Minibinder mutations against a bacterial C_GCAxxG_C_C family protein

The target, a bacterial C_GCAxxG_C_C family protein: MSDQARRARELFREGFSCSQAVFTPYAVEAGLPPETALKLSQVLGGGMSHLGLTCGAVTGALLVLSLNFGRTRAEDKAAKELTYALAGKFVQRFTEKFGSINCSDLIGCSLKTPQGLALATEHDLFQKFCTGYVEEACRLLDEIIKEGRGKQ

The starting minibinder: GEEEIEFFRELFVRRAKIRIKRLFIRVDKNGLEGFTKDIVELFVKYVIKFVKALKNGEIDVDEFFEILEEFDEEVEELREKIKENKEKKKQ

Predicted starting complex, target first:
Amino acid sequence: MSDQARRARELFREGFSCSQAVFTPYAVEAGLPPETALKLSQVLGGGMSHLGLTCGAVTGALLVLSLNFGRTRAEDKAAKELTYALAGKFVQRFTEKFGSINCSDLIGCSLKTPQGLALATEHDLFQKFCTGYVEEACRLLDEIIKEGRGKQ
Amino acid sequence: GEEEIEFFRELFVRRAKIRIKRLFIRVDKNGLEGFTKDIVELFVKYVIKFVKALKNGEIDVDEFFEILEEFDEEVEELREKIKENKEKKKQ
């Protein structure tokens, strides 16, 4: 397990969201202040603010790819295309392993209802299930970042 | 209680649905229909295990998650077998 995956697991165990856990170690390595990285990614937890939409491990990983490869000039078509291609690879590989990128699918319950959220919290489902998603997201990121750097 | 039992039943169904459906899609996409029986057997095996774990209207939460972990492991094993046979079929 890479250093970044270990750091992500530690953040997740501390109680940060899966998006914060995945994004922050890579963001800090890239020079962002830790507080800024945590704030930027926080709302993406619980499948975008507990709406059960896209998994925070996935959205956190997409932020990492944007940070490493994203364009900063509107006319930079090469950076735009590379970043979208790498994001596509991430989503494809994550979906191939787990069957979905949707938080409610990956956990197995609706987080939109008070009862679903209460029972998920009572049984610690985020820690039980999402630790694995966080770890795999980091593993995929390490592979895909290496691939992307080989194409620059 | 009954609410908690229904919660865990739905949890298994939702998780199994996306994982089993993905295996069927991979088999169909790659023309590996020989694995269809293996996927069905895996699903039935775990439906039976979950039904037994819930049979008395009470749930042993530790047992439920142990069975779920076994399910996830067997799904991953079958996924790897299908992946290996995709490579053989292309030869």

All structures here were computed, and every binding outcome came from a prediction rather than a measurement.

Candidate 1 combined I18M, R22K and E76S. Versus the starting design, which was the first reference, it was predicted to be the weaker binder. In the binder's first helix, I18 had rested on target D105 and R22 on target G99, while E76 in the third helix had formed a salt bridge with target K97. Serine cannot supply that charge pairing, but the candidate could not be placed reliably on the target, so the cause stayed uncertain.

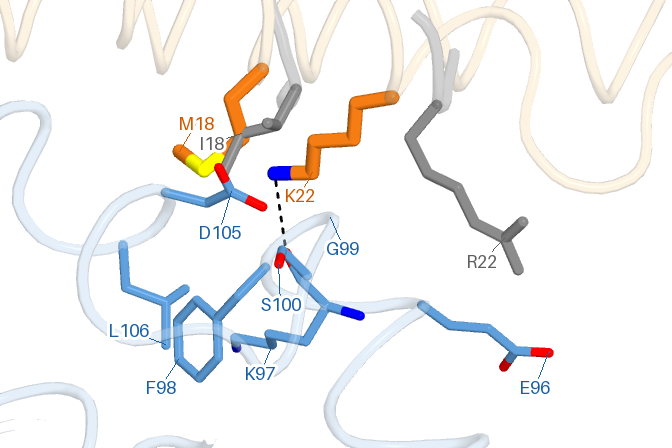
Binder mutations I18M and R22K near target G99 and D105, with old side chains in gray, new ones in orange and target residues in blue. Dashes in these pictures mark polar contacts in a single prediction; some don't hold up in repeat predictions, and the text doesn't count them.

Candidate 2 carried F7L and I18V, and predicted binding stayed about level. Binder F7, in the first helix, had lain against target C109, L119 and L125. Leucine kept L119 and reached Q115 instead of the others, while V18 touched target G99 as well as D105. Small gains and losses nearby may have offset one another. The reference was unchanged.

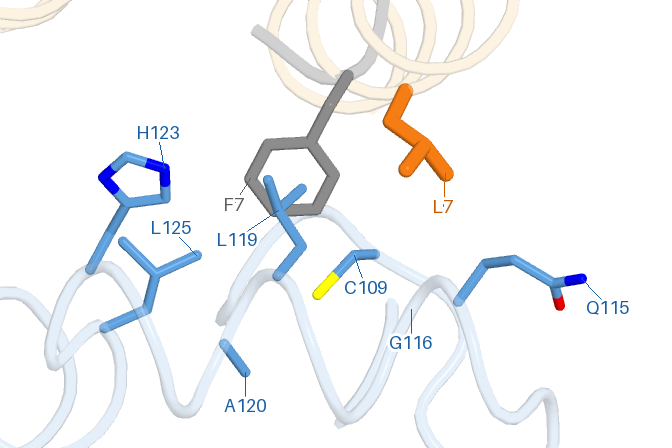
Binder F7L beside target C109, Q115, L119 and L125.

Candidate 3, with L11V and E76D, was expected to raise affinity for the target. The shorter V11 gave up leucine's contact with target L125 but kept F129, and its backbone hydrogen-bonded to the backbone of target G108. A smaller side chain may have let the first helix sit closer there. D76 preserved the salt bridge to target K97. Neither mutation was tested alone, and both entered the reference.

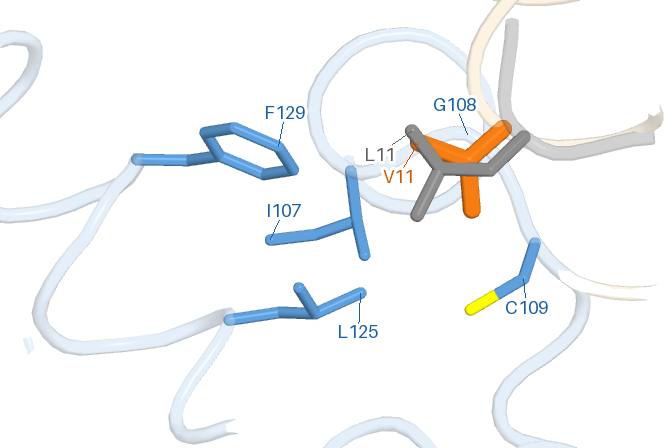
Binder L11V beside target G108, L125 and F129.

Candidate 4 introduced E4Q and R22F. Against the new reference, it was modelled as the weaker binder. E4 had hydrogen-bonded to target H123 while sitting near the like-charged E122, and R22 had lain over target T95 and G99. Glutamine should have eased the repulsion, whereas a rigid ring may have fitted poorly where a flexible chain had been. No dependable complex emerged to test either idea, and both were dropped.

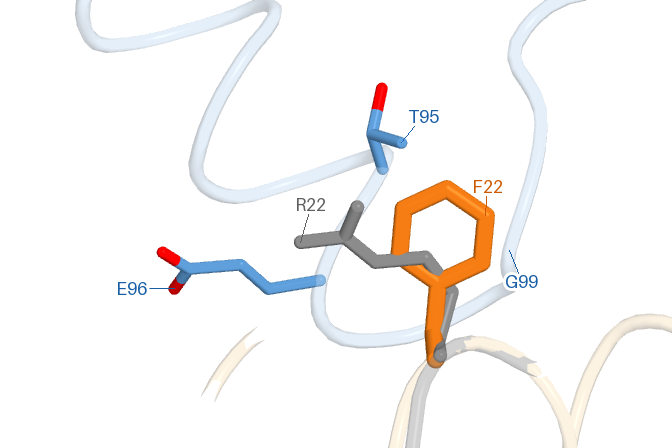
Binder R22F near target T95, E96 and G99.

Candidate 5 paired F7V with F8S, and predicted binding fell sharply. F7 had covered target C109, L119, A120 and L125, with F8 against target H123. Removing both rings probably stripped away too much of the nonpolar surface covering this patch, although the candidate's position on the target was too uncertain to show it. The reference kept both phenylalanines.

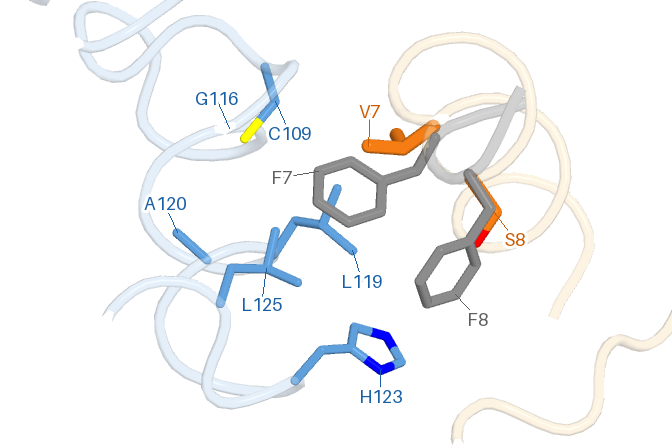
Binder F7V and F8S near target C109, L119, A120, H123 and L125.

Candidate 6, carrying I18L and R19Y, was expected to leave affinity roughly intact. L18 kept isoleucine's contacts with target G99 and D105 and added L106. Y19 lost arginine's hydrogen bond to target Y133 and found no lasting partner. Either that bond mattered little or gains nearby made up for it. Neither mutation was kept.

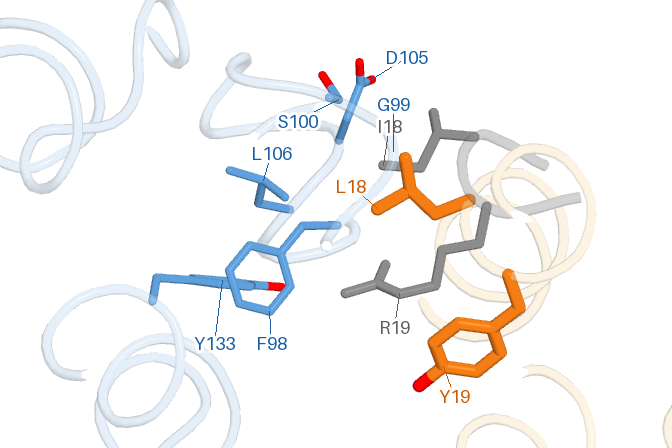
Binder I18L and R19Y near target G99, D105, L106 and Y133.

Candidate 7 had I18T and E73K and was predicted to bind about as well as the reference. T18 stayed on target G99 and traded D105 for S100, suggesting that this position could accept a small polar residue. Binder position 73, in the third helix, made no consistent target contact with either charge. The reference stood.

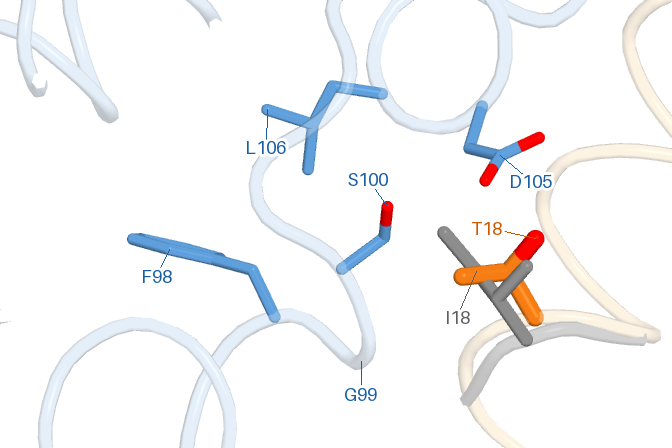
Binder I18T beside target G99, S100 and D105.

Candidate 8 brought in R26M and V61E, and predicted binding went up. V61, in the third helix, had only grazed target H123. The longer, polar glutamate lay against that histidine and hydrogen-bonded to it, and binder F7 now touched it too. In the first helix, M26 gave up arginine's salt bridge to target E96 and hardly reached that residue. Fuller contact around H123 may have outweighed the loss. The pair went into the reference.

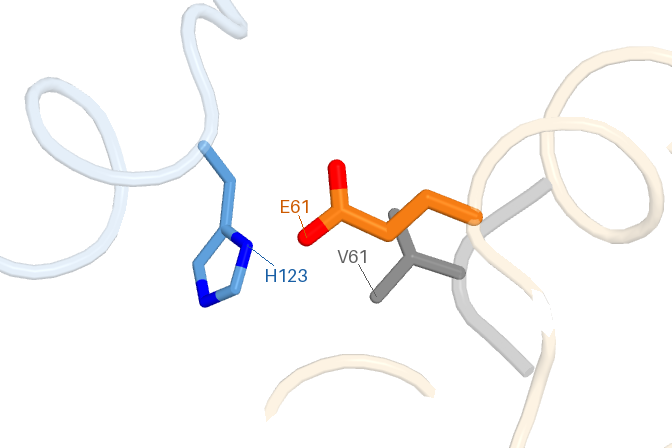
Binder V61E beside target H123.

Candidate 9, with E4H and F7I, was expected to lower affinity greatly. E4 had hydrogen-bonded to target H123, and F7 had spanned target C109, L119, H123 and L125. Isoleucine branches close to the backbone and lacks the ring's reach, so it may have left that patch poorly covered. Without a trustworthy model of the complex, the effects could not be separated. Both were discarded.

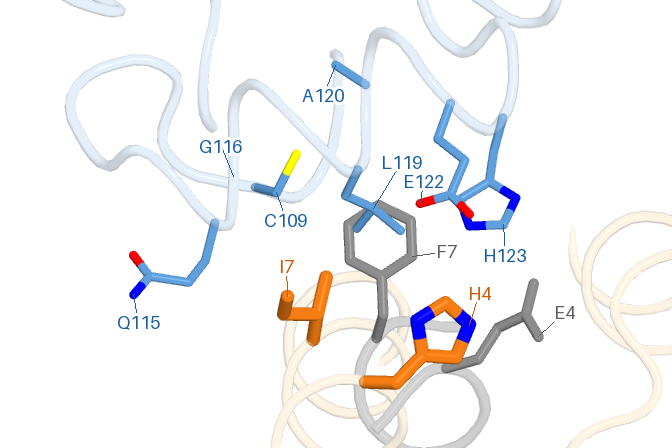
Binder E4H and F7I near target C109, L119, E122 and H123.

Candidate 10 combined V11H and R22H. Versus the reference, it was predicted to be a far weaker binder. V11 had sat close against target G108 and F129, and R22 had stretched across target T95, E96 and G99. A polar ring plausibly suited the close approach at position 11 less well than valine or leucine had, but no reliable bound arrangement was found. Neither histidine was kept.

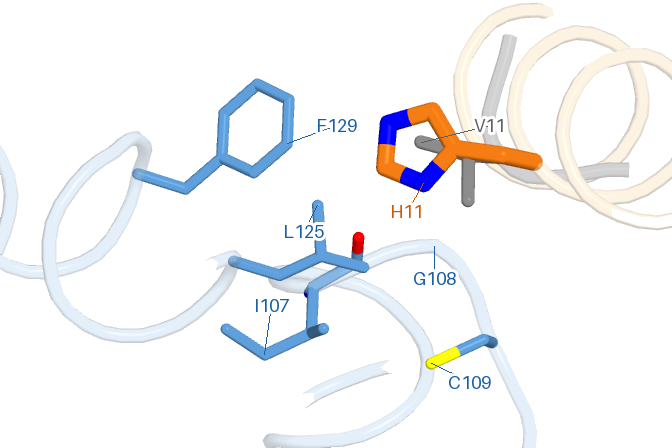
Binder V11H near target G108 and F129.

Candidate 11 made three mutations, R22M, R79F and K86R, and modelled binding rose. M22 covered target T95, E96 and G99 just as arginine had. In the third helix, F79 stayed against target E96 and K97, losing a hydrogen bond to the K97 backbone but also removing a positive charge from beside that lysine. R86 formed a salt bridge with target E96, where lysine had made no regular contact.  Binder R19 switched its hydrogen bond from target Y133 to the K97 backbone, binder E61 paired with target K128, and binder D76 lost its bridge to K97. Better charge matching was a plausible explanation for the combined gain. All three joined the reference.

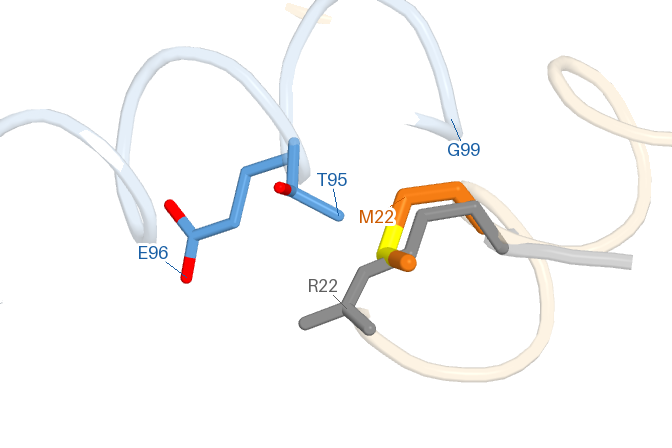
Binder R22M beside target T95, E96 and G99.

Candidate 12, carrying F7Y and R14Q, was expected to reduce affinity steeply. Y7 retained phenylalanine's contacts and added a hydrogen bond to the backbone of target A120. R14, in the first helix, had formed a salt bridge with target D105 and touched S104, G108 and C109, but neutral Q14 kept only G108. Binder R15 also slipped off target I107 and G108. The contacts pointed toward the loss of R14, though a cost from burying tyrosine's hydroxyl could not be excluded. The reference was retained.

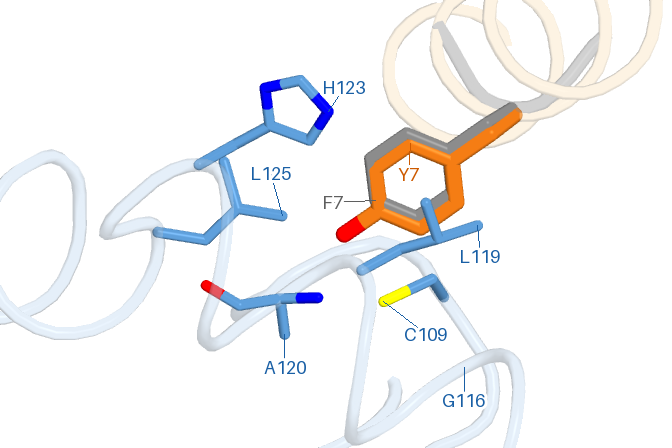
Binder F7Y beside target C109, L119, A120, H123 and L125.

Candidate 13 had E4V and E80R and came out as about an equal binder in the prediction. V4 lost the hydrogen bond to target H123 but also escaped the repulsion from target E122, which may have been an even trade. In the third helix, E80 had only brushed target K97, and R80 had no stable partner. Neither was carried forward.

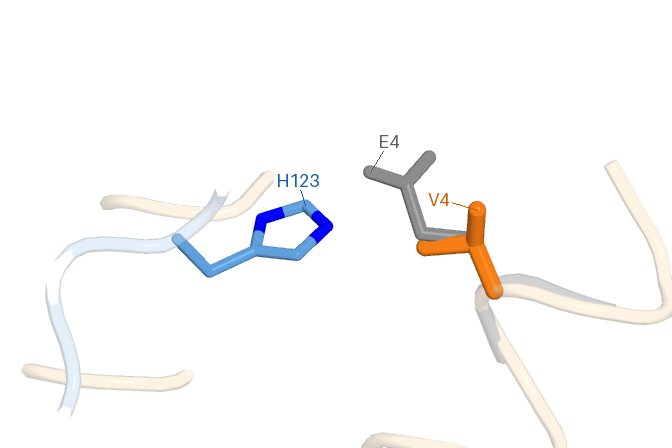
Binder E4V beside target H123.

Candidate 14 paired F7I with M22S, and predicted binding went down. I7 held only target L119, giving up C109, H123 and L125. S22 exchanged methionine's broad coverage for hydrogen bonds to the backbone of target E96 and K97 and a contact with F98, while binder R19 lost its own bond to K97. The new polar contacts apparently did not repay the lost coverage. Both mutations were dropped.

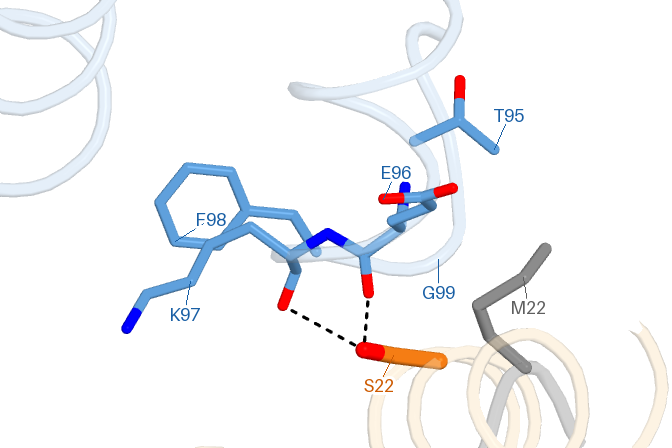
Binder M22S beside target T95, E96, K97, F98 and G99.

Candidate 15, with I25K and E61P, was expected to leave affinity about where it was. Binder position 25 stayed clear of the target either way. P61 still touched target H123 but lost the hydrogen bond to it and the salt bridge to target K128, while binder F65 gained contact with H123. This suggested that covering the histidine mattered more than those particular polar bonds. The reference did not change.

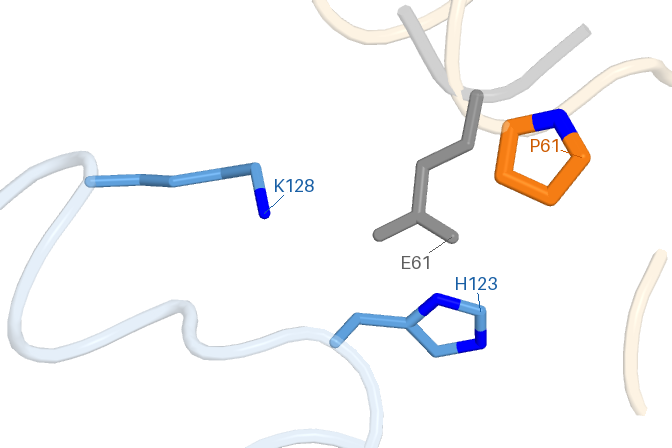
Binder E61P near target H123 and K128.

Candidate 16 carried F7V and R14H. Versus the reference, it was modelled as much the weaker binder. V7 reached only target L119. H14 still touched target D105 and G108 but, being shorter and mostly uncharged, made no salt bridge. The backbone hydrogen bond from binder V11 to target G108 disappeared as well. The first helix seemed to have loosened at both mutated sites, and neither mutation was kept.

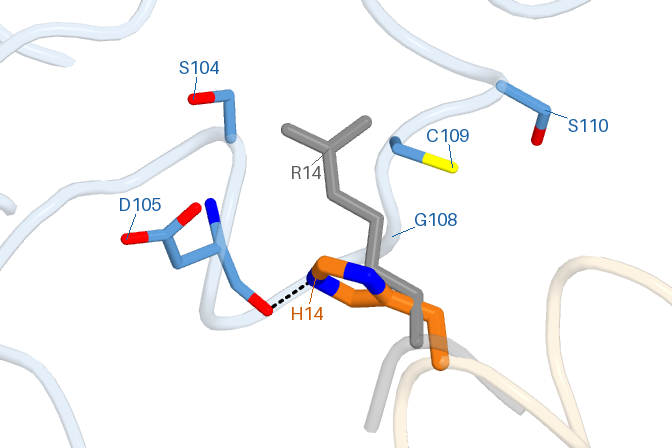
Binder R14H beside target S104, D105, G108 and C109.

Candidate 17 introduced K21D and L68E, and computed binding improved. Position 21, in the first helix, had no persistent target contact before or after, and E68, in the third, lay against target F129 as leucine had. Binder I18 gained target L106, while binder E61 lost its bridge to target K128. These contacts did not explain the gain. Both mutations were carried forward.

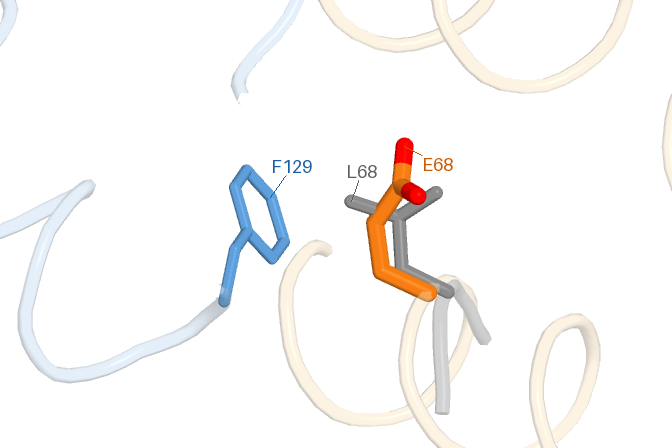
Binder L68E beside target F129.

Candidate 17 was the best design overall and was predicted to bind far better than the start, with a confidently modelled interface. It had accumulated L11V, K21D, R22M, R26M, V61E, L68E, E76D, R79F and K86R.

The final sequence: GEEEIEFFREVFVRRAKIRIDMLFIMVDKNGLEGFTKDIVELFVKYVIKFVKALKNGEIDEDEFFEIEEEFDEEVDELFEKIKENREKKKQ

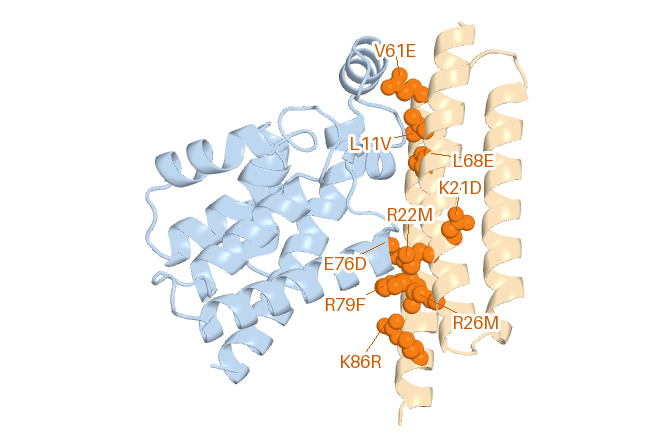
The final complex, with the target in pale blue, the binder in pale orange and side chains that differ from the start as orange spheres.

Since mutations always came in groups, what this target wants from a binder had to be inferred. Along the first helix, the predictions favored phenylalanine at 7 over target C109, L119, H123 and L125, with F8 beside it; leucine at 7 was tolerated in one pairing. They also favored a compact valine at 11 against target G108 and F129, arginine at 14 for target D105, and a long, flexible residue such as methionine at 22. Binder R15, on target L106 through G108, and F65, on target L125, K128 and F129, were never mutated but remained central to the interface.

On the third helix, the predictions favored a residue at 61 that covered target H123, an uncharged ring at 79 beside target K97, and arginine at 86 for target E96. Binder positions 18, 19, 25, 73 and 80 looked more forgiving, as did valine at 4. The things to avoid, each seen only in combinations predicted to bind less well, were valine or isoleucine at 7, serine at 8, histidine at 11, a ring at 22 and any loss of arginine at 14.